The starting design was an antibody Fv that sat against a bacterial core-binding (CB) domain-containing protein, reaching it with both VH and VL. The structures and binding effects described here were all computed, and none was measured.

Target: MESGNATIEPKPQKLLDRVRSAIRLRHYSPRTEEAYVGWIRRFVFFHHKRHPTEMGDAEVRQFLSDLAEKQSVSASTQNQALNALVFLYREVLQLPLGKMEPFVRAKRPKNLPLC

Starting design: VH: EVQLVQSGAEVKKPGASVKVSCKASGYTYTKGFMYWVRQAPGQGLEWIGEISDNFDFENFNEKFKSRATLTVDTSTSTAYLELSSLRSEDTAVYYCARGAPMAYWGQGTLVTVSS VL: DIQMTQSPSSLSASVGDRVTITCKASQNVDRYLAWFQQKPGKAPKGLIYSASTLQSGVPSRFSGSGSGTDFTLTISSLQPEDFATYYCQQDFDSSITFGQGTKVEIK

This is the structural model for those sequences.
């Protein structure tokens, strides 16, 4: 993403712009971009608007467990949230999550596909 | 580690506008959410609004929504509150705050509105 | 708006006392409840967020508890520097509101 200011001192990018840039660099779909940005915003708001650089494995686990237990999301939805947060920390922040301790997994409905 | 330094005291006439600045010092940017709160003499705390450029978000107390503008200049790590159509009841100390959720506060800016 | 009501409005205590301040929300705020300390002439300082999580650098004599509508701030052994006004604050809905404050004075 070139802004036309290559000869000027770089200005700090907004976090969501960094996320979008990283997604586009890897040729992910616009649907994936929208989903990841949405999950990152929900994660931040869940944790009292703390910045992701102030959070880590424990906070990710707490959020994912809440999705399963309190919000009753599907397993595919919870995995999408996990993928968005792993992407954020690994690819955007370069603060990779450590070995993930167990968290409460969402259950799949029996014998029915989810959308 | 985070220090928030606000602009100096202001004396304004009714109907005027005031713009208060809040600069994050050191190596930090205005990350996450920046909050604005005021305290009239001898009274409690009153939330004005919040902004985060990183998350493309702003929200206002309805009382101030028509008169308040919040901005952030990430290149200077400075947030601004502009309050227009000032009245005598707007006399207060205006604070900026940041962190999860409002861990760190600026020193306050006294705005006096008198004829 | 969610109203936050603190009790008591003021109290007098001696150094070493256990002090308890309560905060009641007019509606469920889950755990989105914070506590602040403010000394005269100074900016507020964050003490606790998420009902019970201590902010960095806050002494362990401070603790918070509760969820939903009923919350408590406890100072296990009051120190001279703890004489201040304490505020609770919710950030559950789209509107941030503070309690009216509890002034803790030296007896």

Residues are numbered sequentially along each chain, and those without a VH or VL label belong to the target. CDR-H2 lay against the target's N-terminal region, where VH Asn54 hydrogen-bonded to the backbone of Leu15 and Leu16. Further along the target, a helix ending in Phe45 and Phe46 led into a basic loop. There Lys49 formed salt bridges with VH Glu50 and VL Asp91, while His48 met VL Tyr32 and VL Ser50.

In the first step, the binder carrying VH Y29I + VL S50Y showed a large loss of predicted affinity. VH Tyr29 had made no steady target contact, whereas VL Ser50 in CDR-L2 had touched His48 and hydrogen-bonded to it. The variant could not be placed reliably. A tyrosine may have crowded His48, although the VH mutation could also have disturbed CDR-H1.

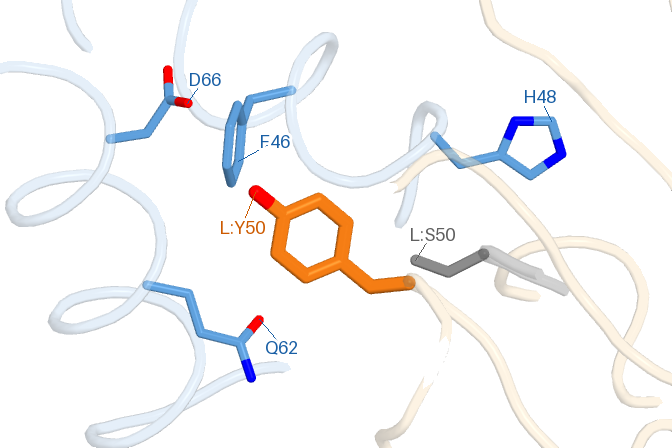
VL S50Y near Phe46 and His48, with the old side chain in gray, the new one in orange and target residues in blue. Throughout, dashed lines are the polar contacts of just the one model drawn; the text follows the consensus of the predictions, so the two can differ.

With VH F55P, the modelled hold on the target loosened sharply. VH Phe55 in CDR-H2 had nestled among Leu15, Leu16, Val44, His51 and Pro52, its backbone hydrogen-bonded to Arg41. No dependable binding mode remained, probably because proline could not fill this largely nonpolar site and also constrained the loop.

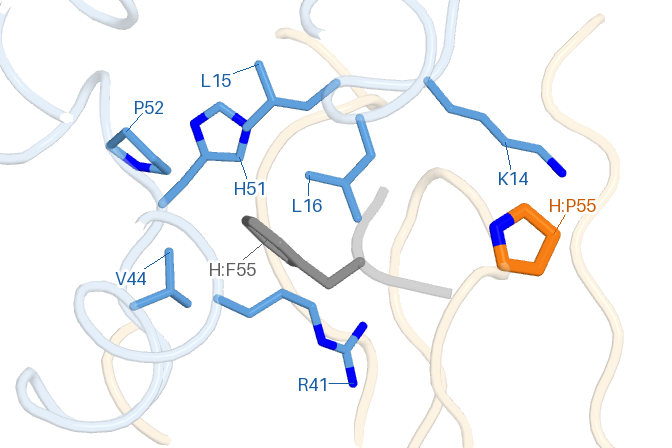
VH F55P laid onto the earlier pose, among Leu15, Leu16, Arg41, Val44, His51 and Pro52.

Predicted affinity following VH F33W turned out lower. VH Phe33 in CDR-H1 had rested against Phe45 and Lys49. Tryptophan kept the aromatic character, yet its placement was uncertain, which suggested that the space suited a single ring better than a bulkier indole.

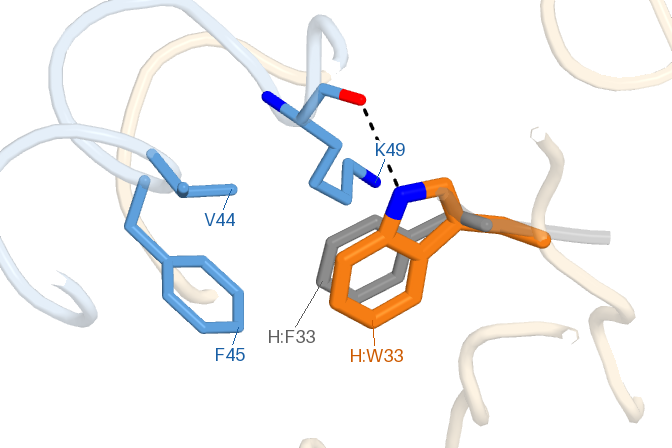
VH F33W beside Val44, Phe45 and Lys49.

The VH F33K + VH A100Y change badly hurt computed binding. It replaced the ring beside Lys49 with a like charge and put a large side chain in CDR-H3, where alanine had touched Arg50. Either could have been responsible, and the complex was too poorly defined to tell.

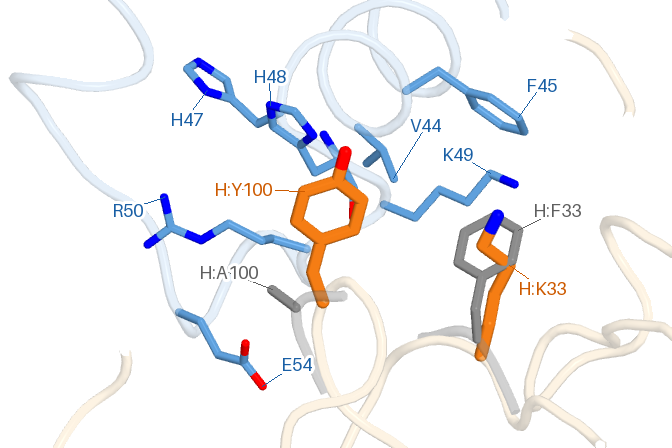
VH F33K + VH A100Y laid onto the earlier pose, near Phe45, His48, Lys49 and Arg50.

Swapping in VH Y35M + VH D53E gave a much weaker predicted binder. VH Tyr35 had only grazed His48 and Lys49, and VH Asp53 had leaned on Lys14. The variant had no convincing pose, although glutamate preserved the charge. Position 35 commonly lies near the VH–VL junction, so losing the tyrosine may have unsettled the binding site itself.

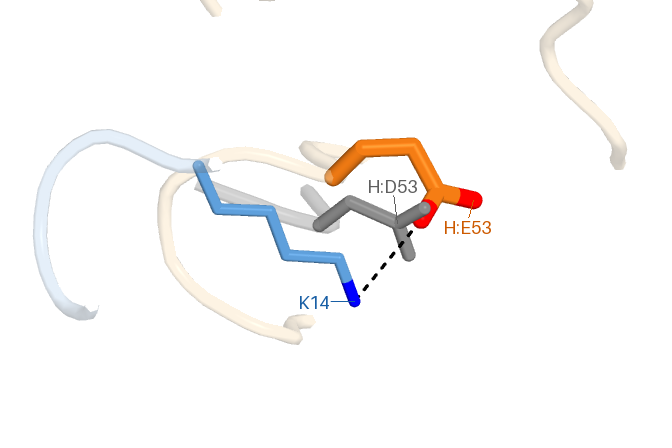
VH D53E beside Lys14.

Introduced into this binder, VH F33S + VL Y49N was a major setback for predicted binding. Serine offered little of the surface that VH Phe33 had presented to Phe45 and Lys49, while the framework residue VL Tyr49 had merely brushed Arg50. The complex could not be modelled with confidence, and the two effects were inseparable.

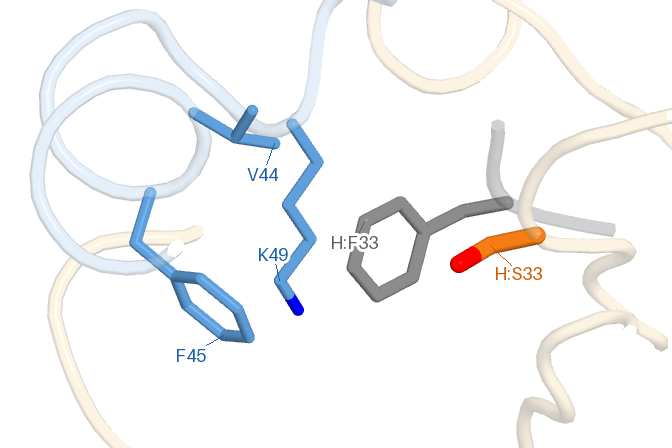
VH F33S laid onto the earlier pose, beside Val44, Phe45 and Lys49.

Compared with the parent sequence, the binder carrying VH T30G + VH A100V showed a gain in predicted affinity. VH position 30 had no steady target contact before or after, and valine met Arg50 as alanine had. Its extra methyl groups may have fitted the arginine's aliphatic stem more snugly, or glycine may have relaxed CDR-H1. The pair was carried forward as the new parent sequence.

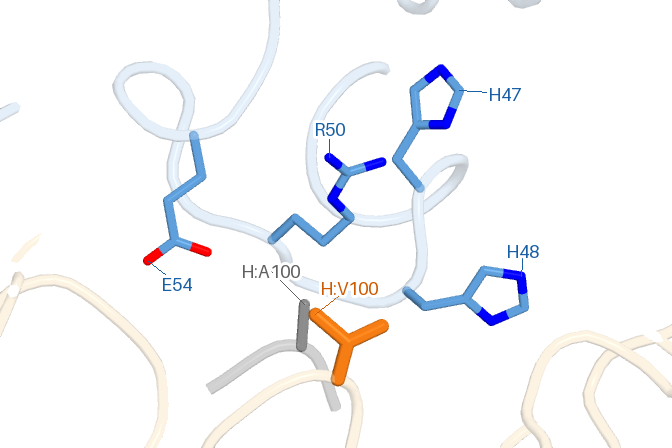
VH A100V near His47, His48, Arg50 and Glu54.

With VH Y35L + VL Y49D, the computed grip on the target slackened greatly. In the parent, VL Tyr49 lay against His48 and VH Tyr35 just reached Lys49. Without these rings no reliable pose emerged. Each tyrosine had now been replaced in two unfavorable variants, but never alone, so their importance remained an inference.

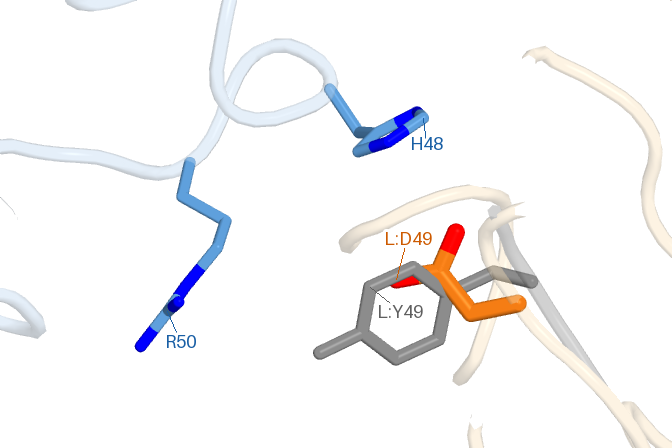
VL Y49D laid onto the earlier pose, near His48 and Arg50.

Modelled affinity following VH Y27R + VH F57Y turned out higher. Neither residue at VH position 27 engaged the target steadily, and VH Tyr57 in CDR-H2 kept the phenylalanine's contact with Phe45. An aromatic partner for Phe45 was thus preserved, but the contacts did not explain the gain. Both mutations entered the parent sequence.

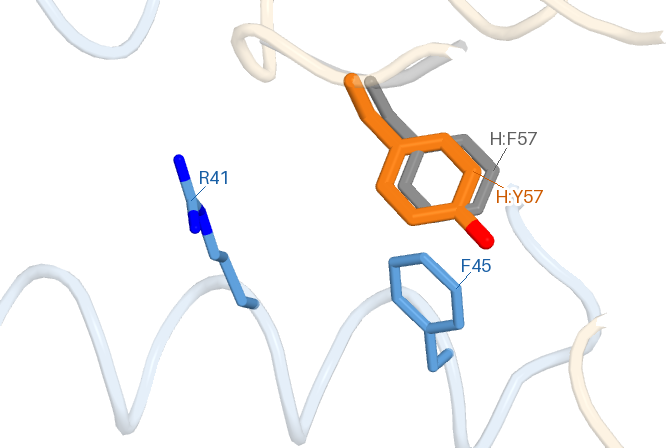
VH F57Y beside Arg41 and Phe45.

The VH N54D change helped predicted binding. Aspartate, nearly identical to asparagine in shape, retained the contact with Leu15 and the hydrogen bonds to the backbone of Leu15 and Leu16, and it added a hydrogen bond to His51. That bond, perhaps aided by a negative charge on a basic surface, was the likely source of the gain. The mutation was kept.

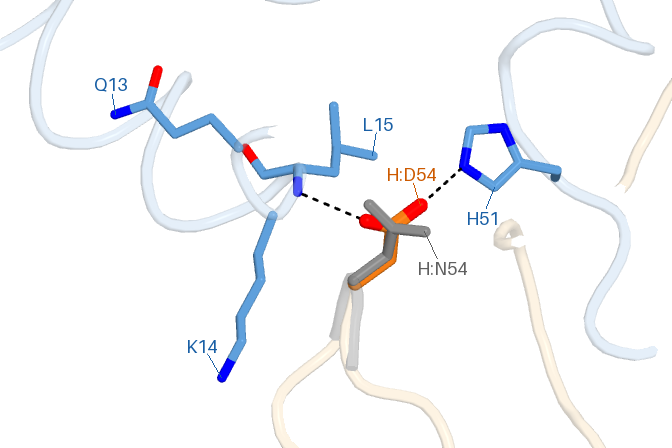
VH N54D among Gln13, Lys14, Leu15 and His51.

Swapping in VH K31Q + VL T53I left predicted binding about level with the parent sequence. VH Lys31 had lain against His51, whereas glutamine only skimmed His51 and Glu54. VL position 53 made no steady contact in either form. The lysine's contact therefore seemed to contribute little, and the parent stood.

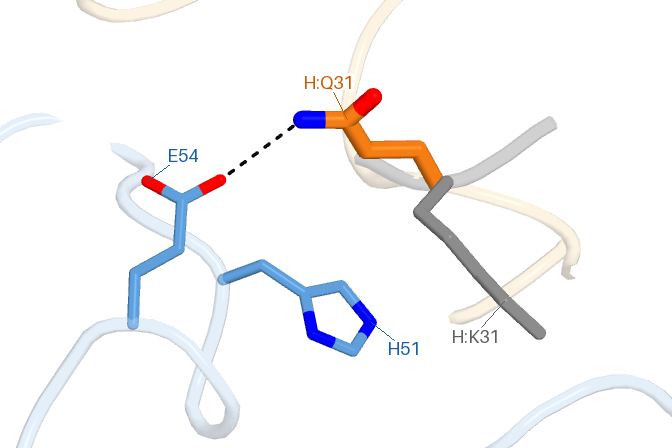
VH K31Q near His51 and Glu54.

Introduced alone, VH D53P was an essentially neutral change for computed binding. Proline touched Lys14 as aspartate had, so this CDR-H2 position apparently needed no negative charge. That made VH Y35M the likelier culprit in the earlier pairing with VH D53E, though the longer glutamate was never tested alone. Proline was not adopted.

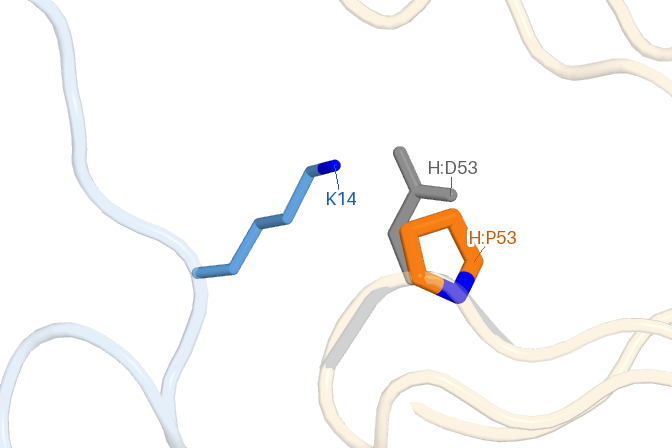
VH D53P beside Lys14.

Relative to the parent sequence, the binder carrying VH D54Y + VH V100Q showed a steep loss of predicted affinity. VH Tyr54 still touched Leu15 and His51, but traded the hydrogen bonds to Leu15, Leu16 and His51 for one to the Lys49 backbone. VH Gln100 kept Arg50 and lost His48, which valine had reached.

The neighbors shifted as well. VH Asp53 left Lys14, and VH Phe55 gave up His51 and its hydrogen bond to Arg41, settling against Leu16, Arg41 and Phe45. The bulky tyrosine had plausibly displaced CDR-H2, although the glutamine may have shared the blame.

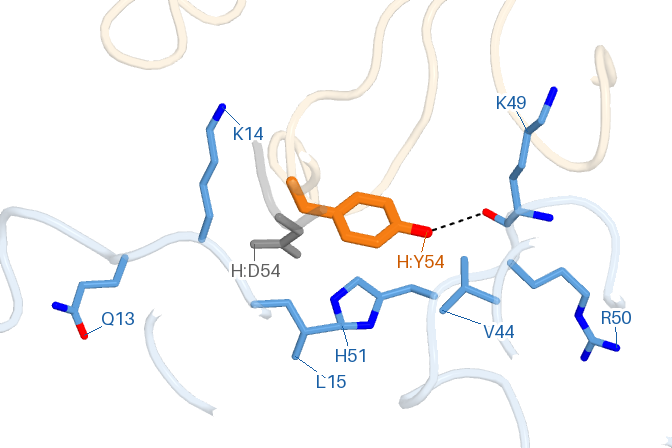
VH D54Y among Lys14, Leu15, Lys49 and His51.

With VH D53P + VL R31N, the modelled hold on the target was little changed. Proline again touched Lys14. In CDR-L1, VL Arg31 had hydrogen-bonded to His48 and the Phe46 backbone, and the shorter asparagine kept only the bond to His48. VL Tyr49 also slipped off His48. The lost contacts seemed dispensable here, but the parent was retained.

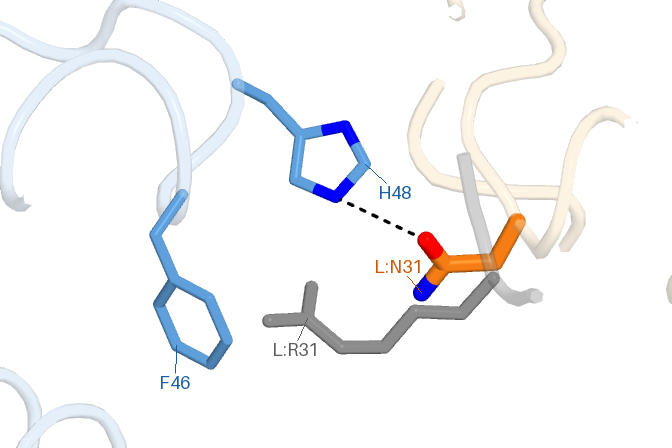
VL R31N beside Phe46 and His48.

Predicted affinity following VH P101S turned out about the same. The CDR-H3 proline had made no steady target contact, and serine came only fleetingly near His48. The position appeared peripheral, and the mutation was not carried forward.

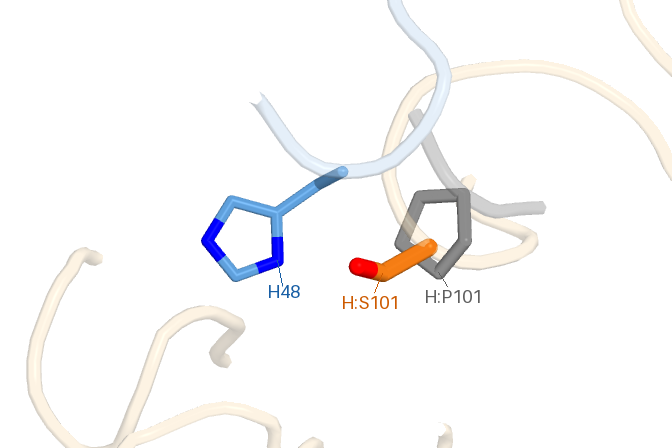
VH P101S near His48.

The VL S50K change hurt computed binding. Lysine still lay against His48 but lacked the serine's hydrogen bond, and VL Arg31 lost its bond to the Phe46 backbone. A long cationic side chain was probably a poor match for this basic loop. Together with the earlier tyrosine variant, the result pointed to a preference for a small hydrogen-bonding residue.

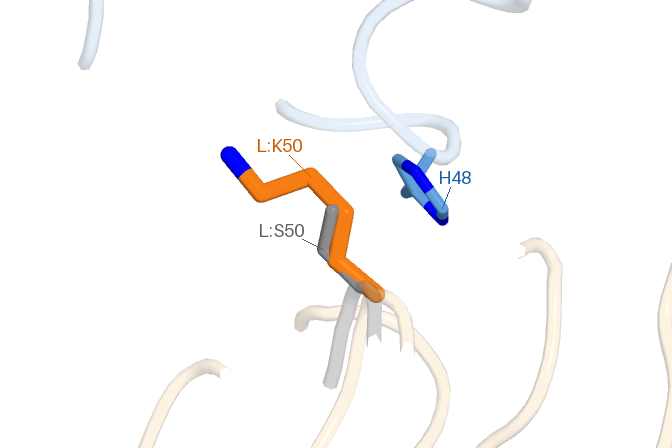
VL S50K beside His48.

Swapping in VH F33L + VL R31L produced a far weaker predicted binder. Leucine could offer neither the flat face of VH Phe33 to Phe45 and Lys49 nor the hydrogen bonds of VL Arg31 to Phe46 and His48. No trustworthy pose was found. The loss matched the other replacements of VH Phe33, though the VL mutation may have added to it.

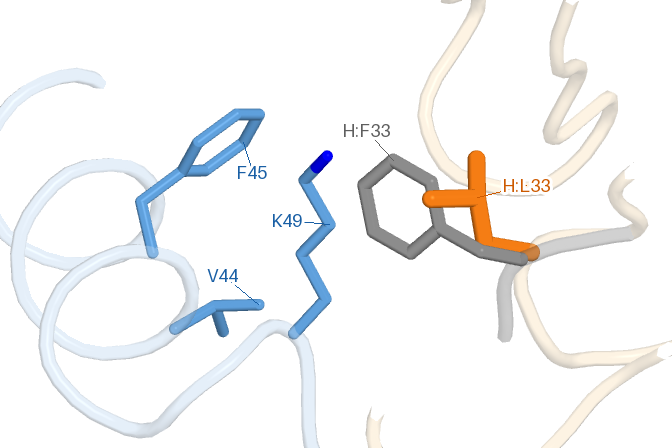
VH F33L laid onto the earlier pose, beside Val44, Phe45 and Lys49.

Introduced into the parent sequence, VH D56E was roughly neutral for predicted binding. The CDR-H2 aspartate had scarcely reached Leu16 and Arg41. The longer glutamate lay against Leu16, formed salt bridges with Arg20 and Arg41, and hydrogen-bonded to Arg41 through its backbone, while VH Asp53 gained a salt bridge with Lys14. However, the glutamate also approached Asp17. That repulsion, and the cost of stripping water from charged groups, may have cancelled the benefit, and the mutation was not retained.

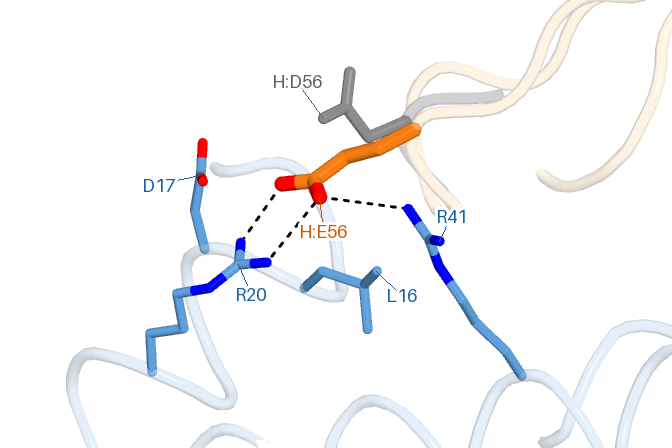
VH D56E among Leu16, Asp17, Arg20 and Arg41.

The best design overall carried Y27R + T30G + N54D + F57Y + A100V, all in VH. It was predicted to bind far better than the starting design, with moderate confidence in the modelled interface.

Final design: VH: EVQLVQSGAEVKKPGASVKVSCKASGRTYGKGFMYWVRQAPGQGLEWIGEISDDFDYENFNEKFKSRATLTVDTSTSTAYLELSSLRSEDTAVYYCARGVPMAYWGQGTLVTVSS VL: DIQMTQSPSSLSASVGDRVTITCKASQNVDRYLAWFQQKPGKAPKGLIYSASTLQSGVPSRFSGSGSGTDFTLTISSLQPEDFATYYCQQDFDSSITFGQGTKVEIK

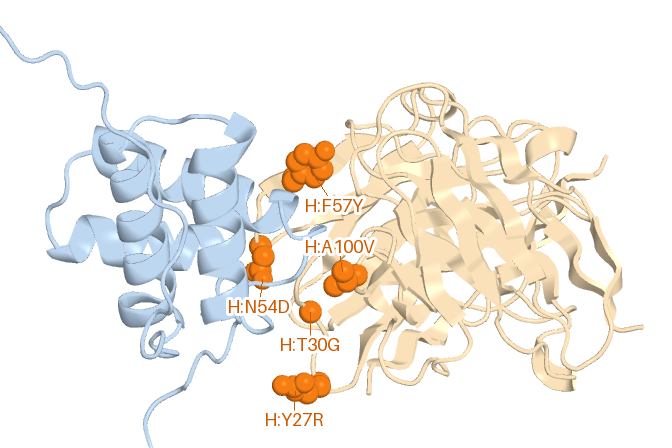
The whole final complex, with the target in pale blue, the binder in pale orange and side chains that differ from the start as orange spheres.

The predictions favored phenylalanine at VH 33, against Phe45 and Lys49, and at VH 55, in the site formed by Leu15, Val44, His51 and Pro52. They favored a compact aspartate at VH 54, bonded to the Leu15 and Leu16 backbone and to His51, and a small hydrogen-bonding serine at VL 50 for His48. An aromatic residue at VH 57 and valine at VH 100 also suited the target, although each improved design that introduced one carried a second mutation. VH Glu50 and VL Asp91 paired with Lys49, and VL Tyr32 bonded to the Phe46 backbone, but these were never varied.

The predictions argued against replacing either phenylalanine or enlarging VL 50. Less certainly, they disfavored bulk at VH 54, large polar residues at VH 100, and loss of the tyrosines at VH 35 and VL 49. There was some latitude at VH 31, 53, 56 and 101, and VL 31 accepted another polar residue. Extra salt bridges around VH 56 brought no clear predicted gain, and the target appeared chiefly to reward close-fitting side chains and well-placed hydrogen bonds.